User: The target is a transposase from Acetobacteraceae.

Target sequence: MEPKTFTNLSKRDTRPLVSGPPLDVSEVIIKGIGMARFGYARVSTDMQVNDPQILALQREGVETIITEVISGAVPARARPQLSNLLKRMKRGDSLVVSRLDRLGRDTLDVLSLLRELDEQGIRVRILNIGAETGTPNGRMFLTILMAIAEFERELIRERTRAGLAAVKASGKKLGRPERLTAPQKRHIVHLSHEGMSLRRIAALFNVSKSTINRVVSNQ

Starting minibinder: MTEREIEIIELKIFIDGNQKLMADLQRQQKENAKNEAAMVGLTIAYLIADEFVIMDKEYLRSLQ

Computed backbone of the complex, before any changes:
């Protein structure tokens, strides 16, 4: 698939923000010898001229902007245009997006993609955060992203624990130790499929590892 | 519960949790306004949490 390319009509005459004017395209081309910079833009409906994503990417002076009309709920690796772009990219290339939410549907999806690209030597620049992987700022960004992912897992664990406490406070006797509700069992299977260890899942639901193993195996 | 019902519950939990985190991060930014290194980290964390609230709300709408 050939990339859609937008002419950089903004040149350097737009009013600069606090950090000054965007990069000169000619300087990027000269200094980018052997490295290509690709912009990626995603919208849920047809992209319009003057789309803020496109304007931001043009201001960065990327060589090519790949566009995709697809729901943000679609995982990154299931997005045809993004997938085709990633197959073309080589070590040393850069992917530029205007916002973090262009890279995936949720925290784990984004984190997984960013880690994969970092391992491939592909830099990713997220304009609204001001982070670029492969730099000290990018390492801080990835560390914080991982911390937020762990925070989210902790929220699930606390919710499950609170549910058990409410049952005990109501005076209801928990039946058998393995009385996980159907929603809880499906949640356990989901977490297992996403790669969470059975030990961590057992701790999250406050049950034995063997109970978790049975739930996962009975699927 | 279906996989969709589980995802809806998780998204609501994440949205609520990240919004509370954002409020706490704003308070910490005010408390640490003179510490440049802390401000960089707090701002990055705030922006990440905000992005995930936006992403989770969009995904939640697609499931309902």
């Amino acid at each position: 698939m050939e990339p859609k390319t937008f002419t950089n009509l903004s040149k350097r005459d737009t009013r600069p923000l606090v950090s000054g004017p965007p990069l000169d395209v000619s300087e990027v081309i000269i200094k980018g010898i052997g490295m290509a910079r690709f912009g990626y833009a995603r919208v849920s409906t047809d992209m319009q001229v003057n789309d803020p994503q496109i304007l931001a990417l043009q201001r960065e002076g990327v060589e090519t902007i790949i566009t995709e009309v697809i729901s943000g709920a679609v995982p990154a690796r299931a997005r045809p245009q993004l997938s085709n772009l990633l197959k073309r990219m080589k070590r040393g290339d850069s992917l530029v997006v205007s916002r973090l939410d262009r890279l995936g549907r949720d925290t784990l999806d984004v984190l997984s993609l960013l880690r994969e690209l970092d391992e491939q030597g592909i830099r990713v620049r997220i304009l609204n955060i001001g982070a670029e992987t492969g730099t000290p700022n990018g390492r801080m960004f990835l560390t914080i992203l991982m911390a937020i992912a762990e925070f989210e897992r902790e929220l699930i664990r606390e919710r499950t624990r609170a549910g058990l406490a409410a049952v005990k406070a109501s005076g209801k006797k928990l039946g058998r130790p393995e009385r996980l509700t159907a929603p809880q069992k499906r949640h356990i299977v989901h977490l297992s499929h996403e790669g969470m260890s059975l030990r961590r899942i057992a701790a999250l639901f406050n049950v034995s590892k063997s109970t978790i193993n049975r739930v996962v195996s009975n699927q | 519960m279906t996989e969709r019902e589980i995802e809806i519950i998780e998204l609501k939990i994440f949205i609520d949790g990240n919004q509370k985190l954002m409020a706490d991060l704003q308070r910490q930014q005010k408390e640490n306004a003179k510490n440049e290194a802390a401000m960089v980290g707090l701002t990055i964390a705030y922006l990440i949490a905000d992005e995930f609230v936006i992403m989770d709300k969009e995904y939640l709408r697609s499931l309902q």

All structures and outcomes here are computed predictions, and none has been confirmed by experiment. What does p.Ala45Ile do in the binder's second helix?

Model: The candidate ranks worse than the start, which remains the working design. Binder Ala45 only grazes target Ile144 and Ile148. Isoleucine packs against target Ile144, but neighbouring binder Ile44 loses target Met140 and Phe141, so the added bulk may disturb the packing next door.

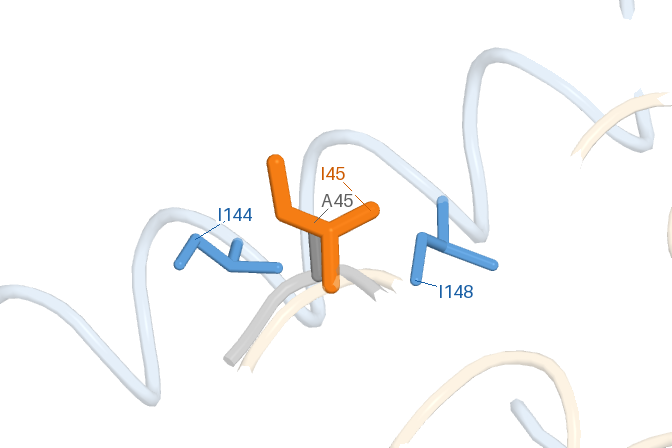
Binder p.Ala45Ile is shown with the old side chain gray, the new one orange, and target Ile144 and Ile148 blue. These views use one predicted model apiece and draw its polar contacts as dashes; only those that persist from model to model count as bonds in the text.

User: What about p.Ile48Phe, a turn further along?

Model: It scores far below the working design. Binder Ile48 sits in a hydrophobic patch formed by target Leu100, Phe141, Ile144, Leu145 and Ile148. With phenylalanine there is no reliable pose to inspect, but a large, rigid ring plausibly fits this space poorly.

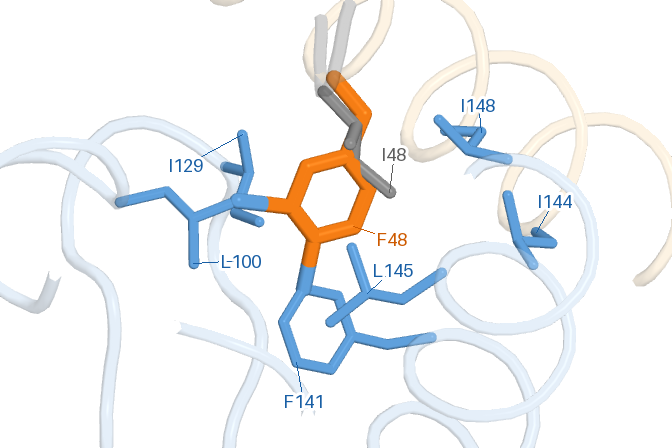
Binder p.Ile48Phe appears with target Leu100, Phe141, Ile144, Leu145 and Ile148.

User: And p.Ile48Met at the same position?

Model: The modelled interaction gets weaker. Methionine keeps target Phe141, Ile144, Leu145 and Ile148 but gives up Leu100, while binder Ile44 loses target Met140. A flexible chain seems easier to accommodate than a ring, yet less suitable than branched isoleucine.

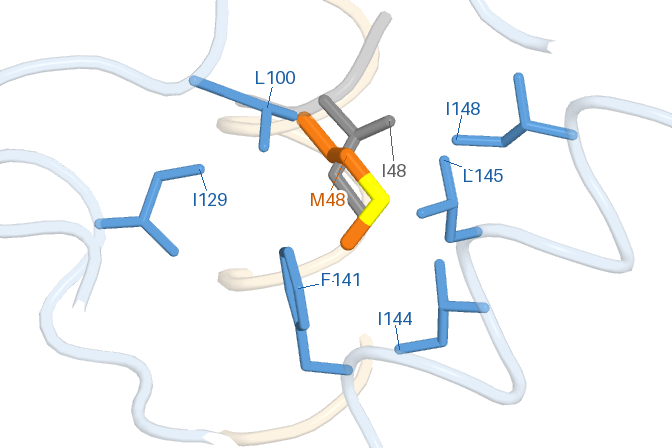
Binder p.Ile48Met is drawn among target Leu100, Phe141, Ile144, Leu145 and Ile148.

User: How does p.Met55Asp fare, later in that helix?

Model: This candidate ranks far worse. Binder Met55 lies against target Asp101, Arg105 and Asp106, whereas the aspartate variant cannot be placed with confidence. Aspartate probably sacrifices methionine's reach while bringing negative charge near the target's own aspartates.

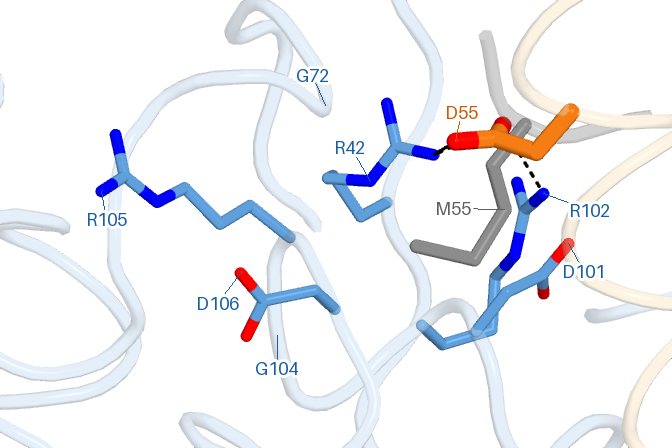
Binder p.Met55Asp is shown with target residues including Asp101, Arg102, Arg105 and Asp106.

User: What happens with p.Met55Ala?

Model: It scores below the working design. Alanine retains target Asp101 but no longer reaches Arg105 or Asp106. Binder Tyr59 also loses its packing and hydrogen bond with target Arg105, and binder Phe52 trades target Leu145 for Asp101. Since alanine adds no charge, side-chain length itself appears to matter here.

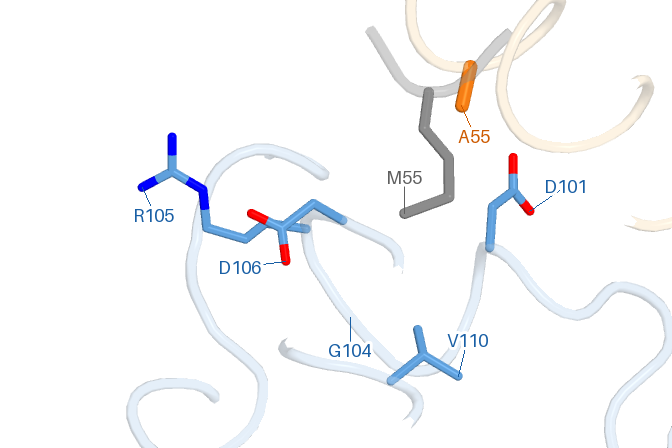
Binder p.Met55Ala appears beside target Asp101, Gly104, Arg105, Asp106 and Val110.

User: In the first helix, what does p.Phe14Gln do?

Model: The modelled interaction gets much weaker. Binder Phe14 rests on target Glu152 and Ile156, and glutamine yields no trustworthy pose. The ring likely covers the isoleucine and the nonpolar stem of the glutamate in a way that a polar amide cannot.

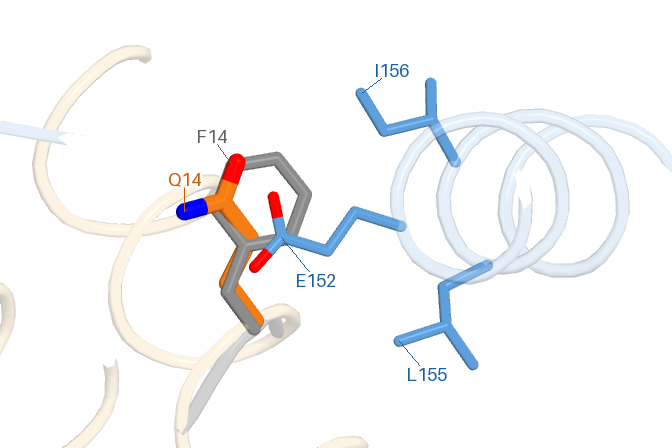
Binder p.Phe14Gln is laid onto the earlier pose beside target Glu152, Leu155 and Ile156.

User: How about p.Glu51Trp in the second helix?

Model: It ranks far worse. Binder Glu51 packs against target Arg99 and Leu100, forms a salt bridge with Arg99, and hydrogen bonds to Asn128 and the backbone of Leu100 and Asp101, despite sitting near Asp101's negative charge. The tryptophan variant has no dependable placement, and its ring may be too bulky for this largely polar site.

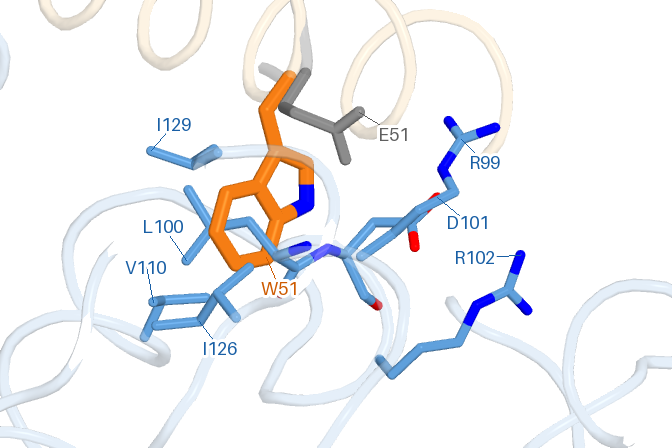
Binder p.Glu51Trp is overlaid on the earlier pose near target Arg99, Leu100, Asp101 and Arg102.

User: What is the effect of p.Phe14His?

Model: The candidate scores below the working design, which is still the start. The pose is too uncertain to say whether histidine keeps phenylalanine's contacts with target Glu152 and Ile156. The setback is smaller than with glutamine, suggesting that a flat ring helps and a larger, nonpolar one helps more.

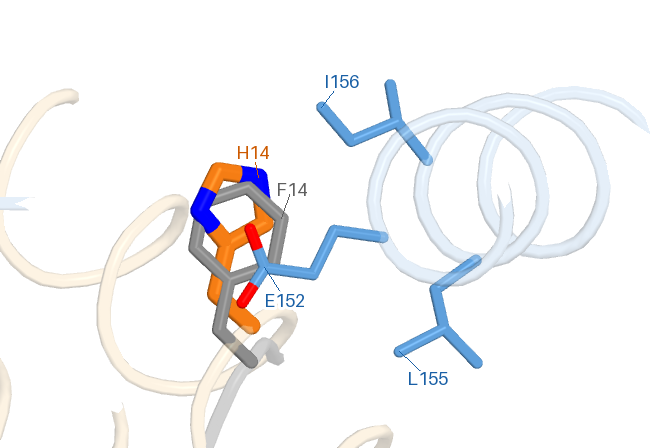
Binder p.Phe14His is superimposed on the earlier pose with target Glu152, Leu155 and Ile156.

User: And p.Ile44Met in the second helix?

Model: The modelled interaction gets much stronger, and this becomes the working design. Binder Ile44 touches target Met140, Phe141 and Ile144; methionine keeps them all and also reaches Ile129. The pose shifts, with binder Ile13 gaining target Ile156 and binder Ile48 losing target Leu145. A longer, unbranched chain seems to span this hydrophobic surface better, though the repositioning may contribute too.

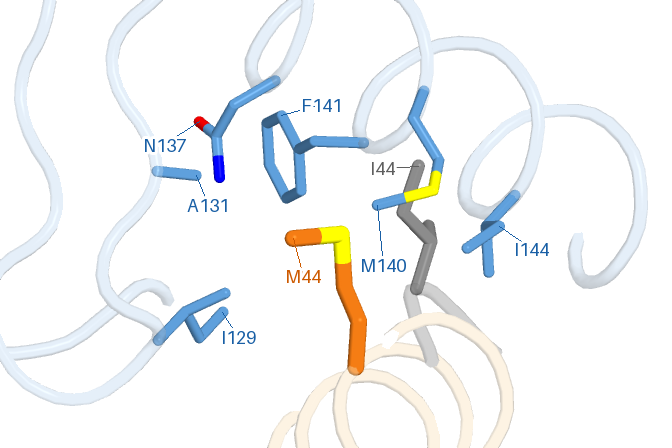
Binder p.Ile44Met is drawn with target Ile129, Met140, Phe141 and Ile144.

User: What does p.Ile13Trp do in the first helix?

Model: It ranks worse than the new working design. Binder Ile13 packs against target Leu155, Ile156 and Arg159, while tryptophan keeps only Ile156 and Arg159. The broad ring apparently nestles against Leu155 less readily than a compact aliphatic chain does.

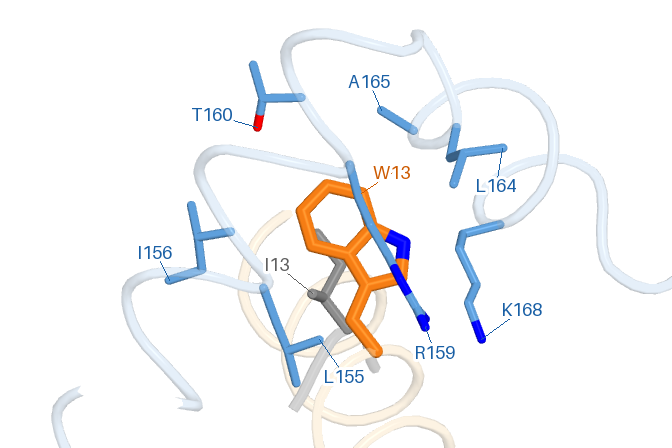
Binder p.Ile13Trp appears with target residues including Leu155, Ile156 and Arg159.

User: How does p.Ala45Arg compare?

Model: The modelled interaction gets weaker. Arginine packs against target Ile144, where alanine just brushes Ile144 and Ile148. Contacts elsewhere are unchanged, so they offer little explanation. With isoleucine also ranking worse, binder position 45 may simply suit a small residue.

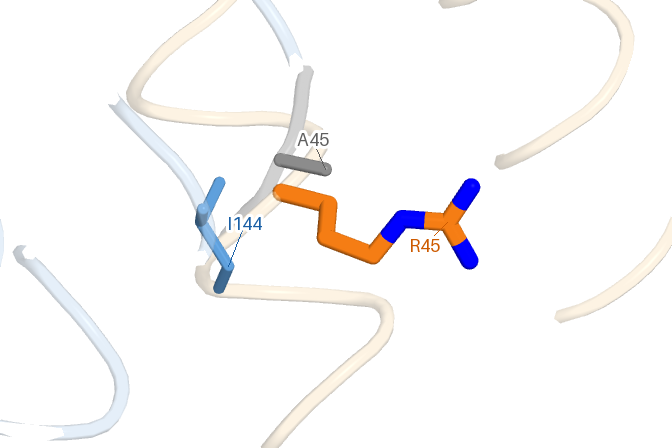
Binder p.Ala45Arg is shown next to target Ile144.

User: What about p.Ile48Gln?

Model: This candidate scores far below the working design. Binder Ile48 now contacts target Phe141, Ile144 and Ile148, and glutamine leaves the pose unresolved. Burying an amide among these nonpolar side chains would probably strip away its water without supplying replacement hydrogen bonds.

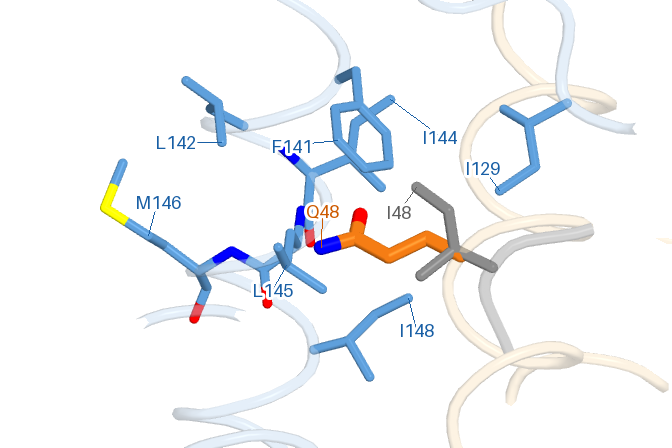
Binder p.Ile48Gln is laid onto the earlier pose among target Phe141, Ile144, Leu145 and Ile148.

User: Near the end of the second helix, what does p.Glu58Gln change?

Model: It ranks about the same, and the working design keeps glutamate. Binder Glu58 forms a salt bridge with target Arg42, hydrogen bonds to Ser44 and the Gly72 backbone, and packs against Gly72, but lies near negatively charged Asp101. Glutamine merely skims target Asp101. Meanwhile, binder Met55 gains target Leu100, and binder Glu51 is no longer close to target Asp101's charge. Reduced repulsion may offset the lost polar contacts.

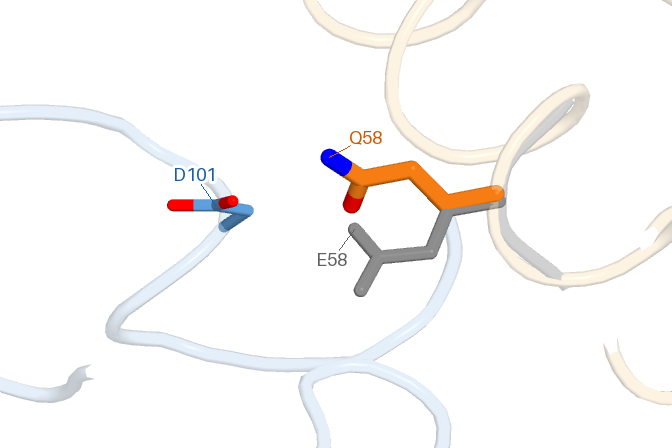
Binder p.Glu58Gln appears near target Asp101, with the old binder laid onto the new pose.

User: How does p.Met55Ala fare with binder Met44 present?

Model: Again it ranks worse. Alanine keeps only target Asp101, dropping Arg105 and Asp106, and binder Tyr59 again lets go of target Arg105. The pose shifts so that binder Ile48 gains target Leu100 and Leu145 and binder Phe52 gains target Val110, but this apparently does not compensate.

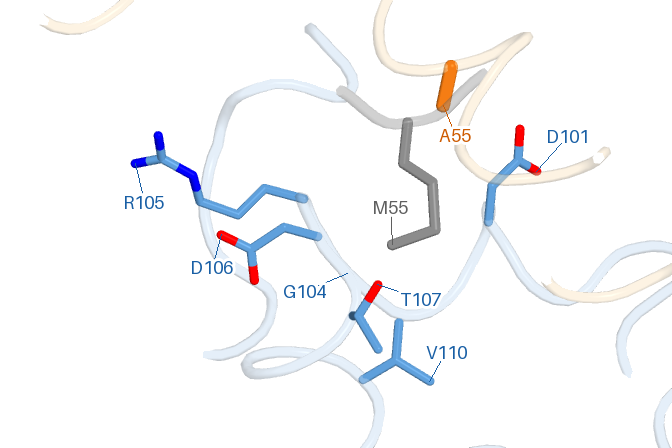
Binder p.Met55Ala is drawn with target Asp101, Gly104, Arg105, Asp106, Thr107 and Val110.

User: What happens with p.Glu51Ser?

Model: The candidate scores above the working design and replaces it. Serine gives up glutamate's salt bridge to target Arg99 and its hydrogen bonds to Asn128 and the target backbone. Instead it packs against target Leu100 and Asp101 and hydrogen bonds to Asp101, which previously faced a like charge.

The pose also shifts: binder Leu21 gains target Ile148, binder Ile48 regains target Leu100 and Leu145, and binder Glu58 no longer sits near target Asp101's charge. A small, neutral hydrogen-bond donor plausibly relieves repulsion and lets the helices settle, which bulky tryptophan might prevent.

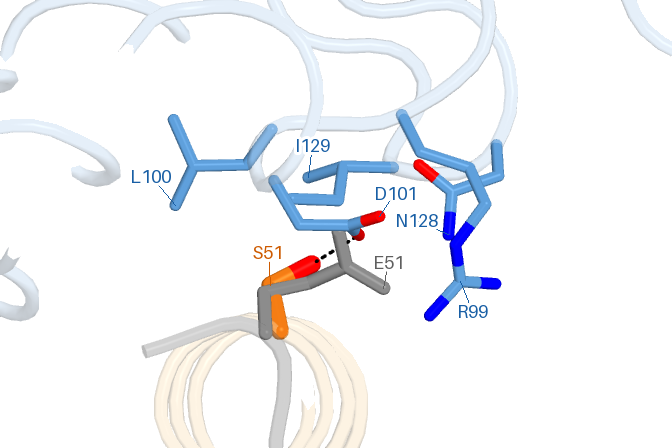
Binder p.Glu51Ser is shown with target Arg99, Leu100, Asp101, Asn128 and Ile129.

User: And p.Phe52Leu next door?

Model: The modelled interaction gets stronger, so this mutation is carried forward. Leucine touches the same target residues as phenylalanine: Thr107, Leu145 and Ile148. Elsewhere, binder Ser51 gains a hydrogen bond to target Asn128, binder Met44 picks up packing with target Ile129, and binder Met55 adds target Gly104, while binder Ile48 loses target Leu100. The smaller side chain may let its neighbours fit more closely.

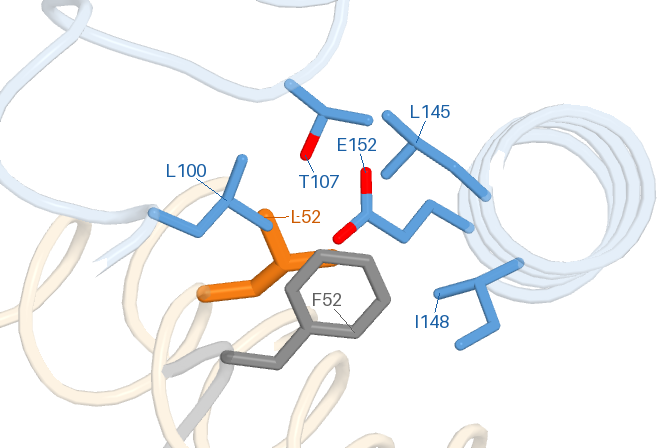
Binder p.Phe52Leu appears among target Leu100, Thr107, Leu145, Ile148 and Glu152.

User: Which design ranks best overall?

Model: The one combining p.Ile44Met, p.Glu51Ser and p.Phe52Leu. It ranks far better than the start, and its interface is predicted with confidence.

Its sequence is: MTEREIEIIELKIFIDGNQKLMADLQRQQKENAKNEAAMVGLTMAYLIADSLVIMDKEYLRSLQ

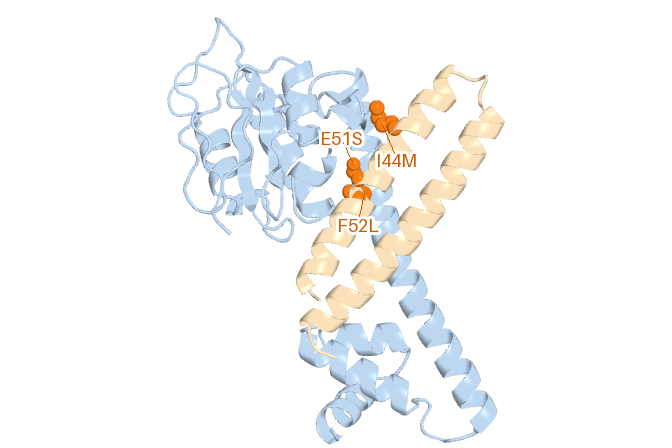
The whole final complex shows the target in pale blue and the binder in pale orange, with side chains that differ from the start as orange spheres.

User: What does this target want from a binder?

Model: The predictions favor nonaromatic hydrophobic side chains on the second helix, facing the patch around target Ile129, Met140, Phe141, Ile144, Leu145 and Ile148. On the binder, that means long methionine at 44, branched isoleucine at 48 and leucine at 52, with small alanine at 45.

Beside the target loop around Asp101, they favor small, neutral serine at binder position 51 and methionine's reach at 55, with binder Tyr59 lying against target Arg105. Binder Glu58 forms salt bridges with target Arg42 and Arg102 in the final model, although glutamine ranks similarly in an earlier background. On the first helix, they favor binder Ile13 and Phe14 against the target helix bearing Glu152, Leu155, Ile156 and Arg159.

The predictions argue against tryptophan at binder positions 13 and 51, polar replacements at 14, larger residues at 45, and short side chains at 55, especially an acidic one. At 48 they strongly disfavor a ring or an amide, and even methionine ranks below isoleucine.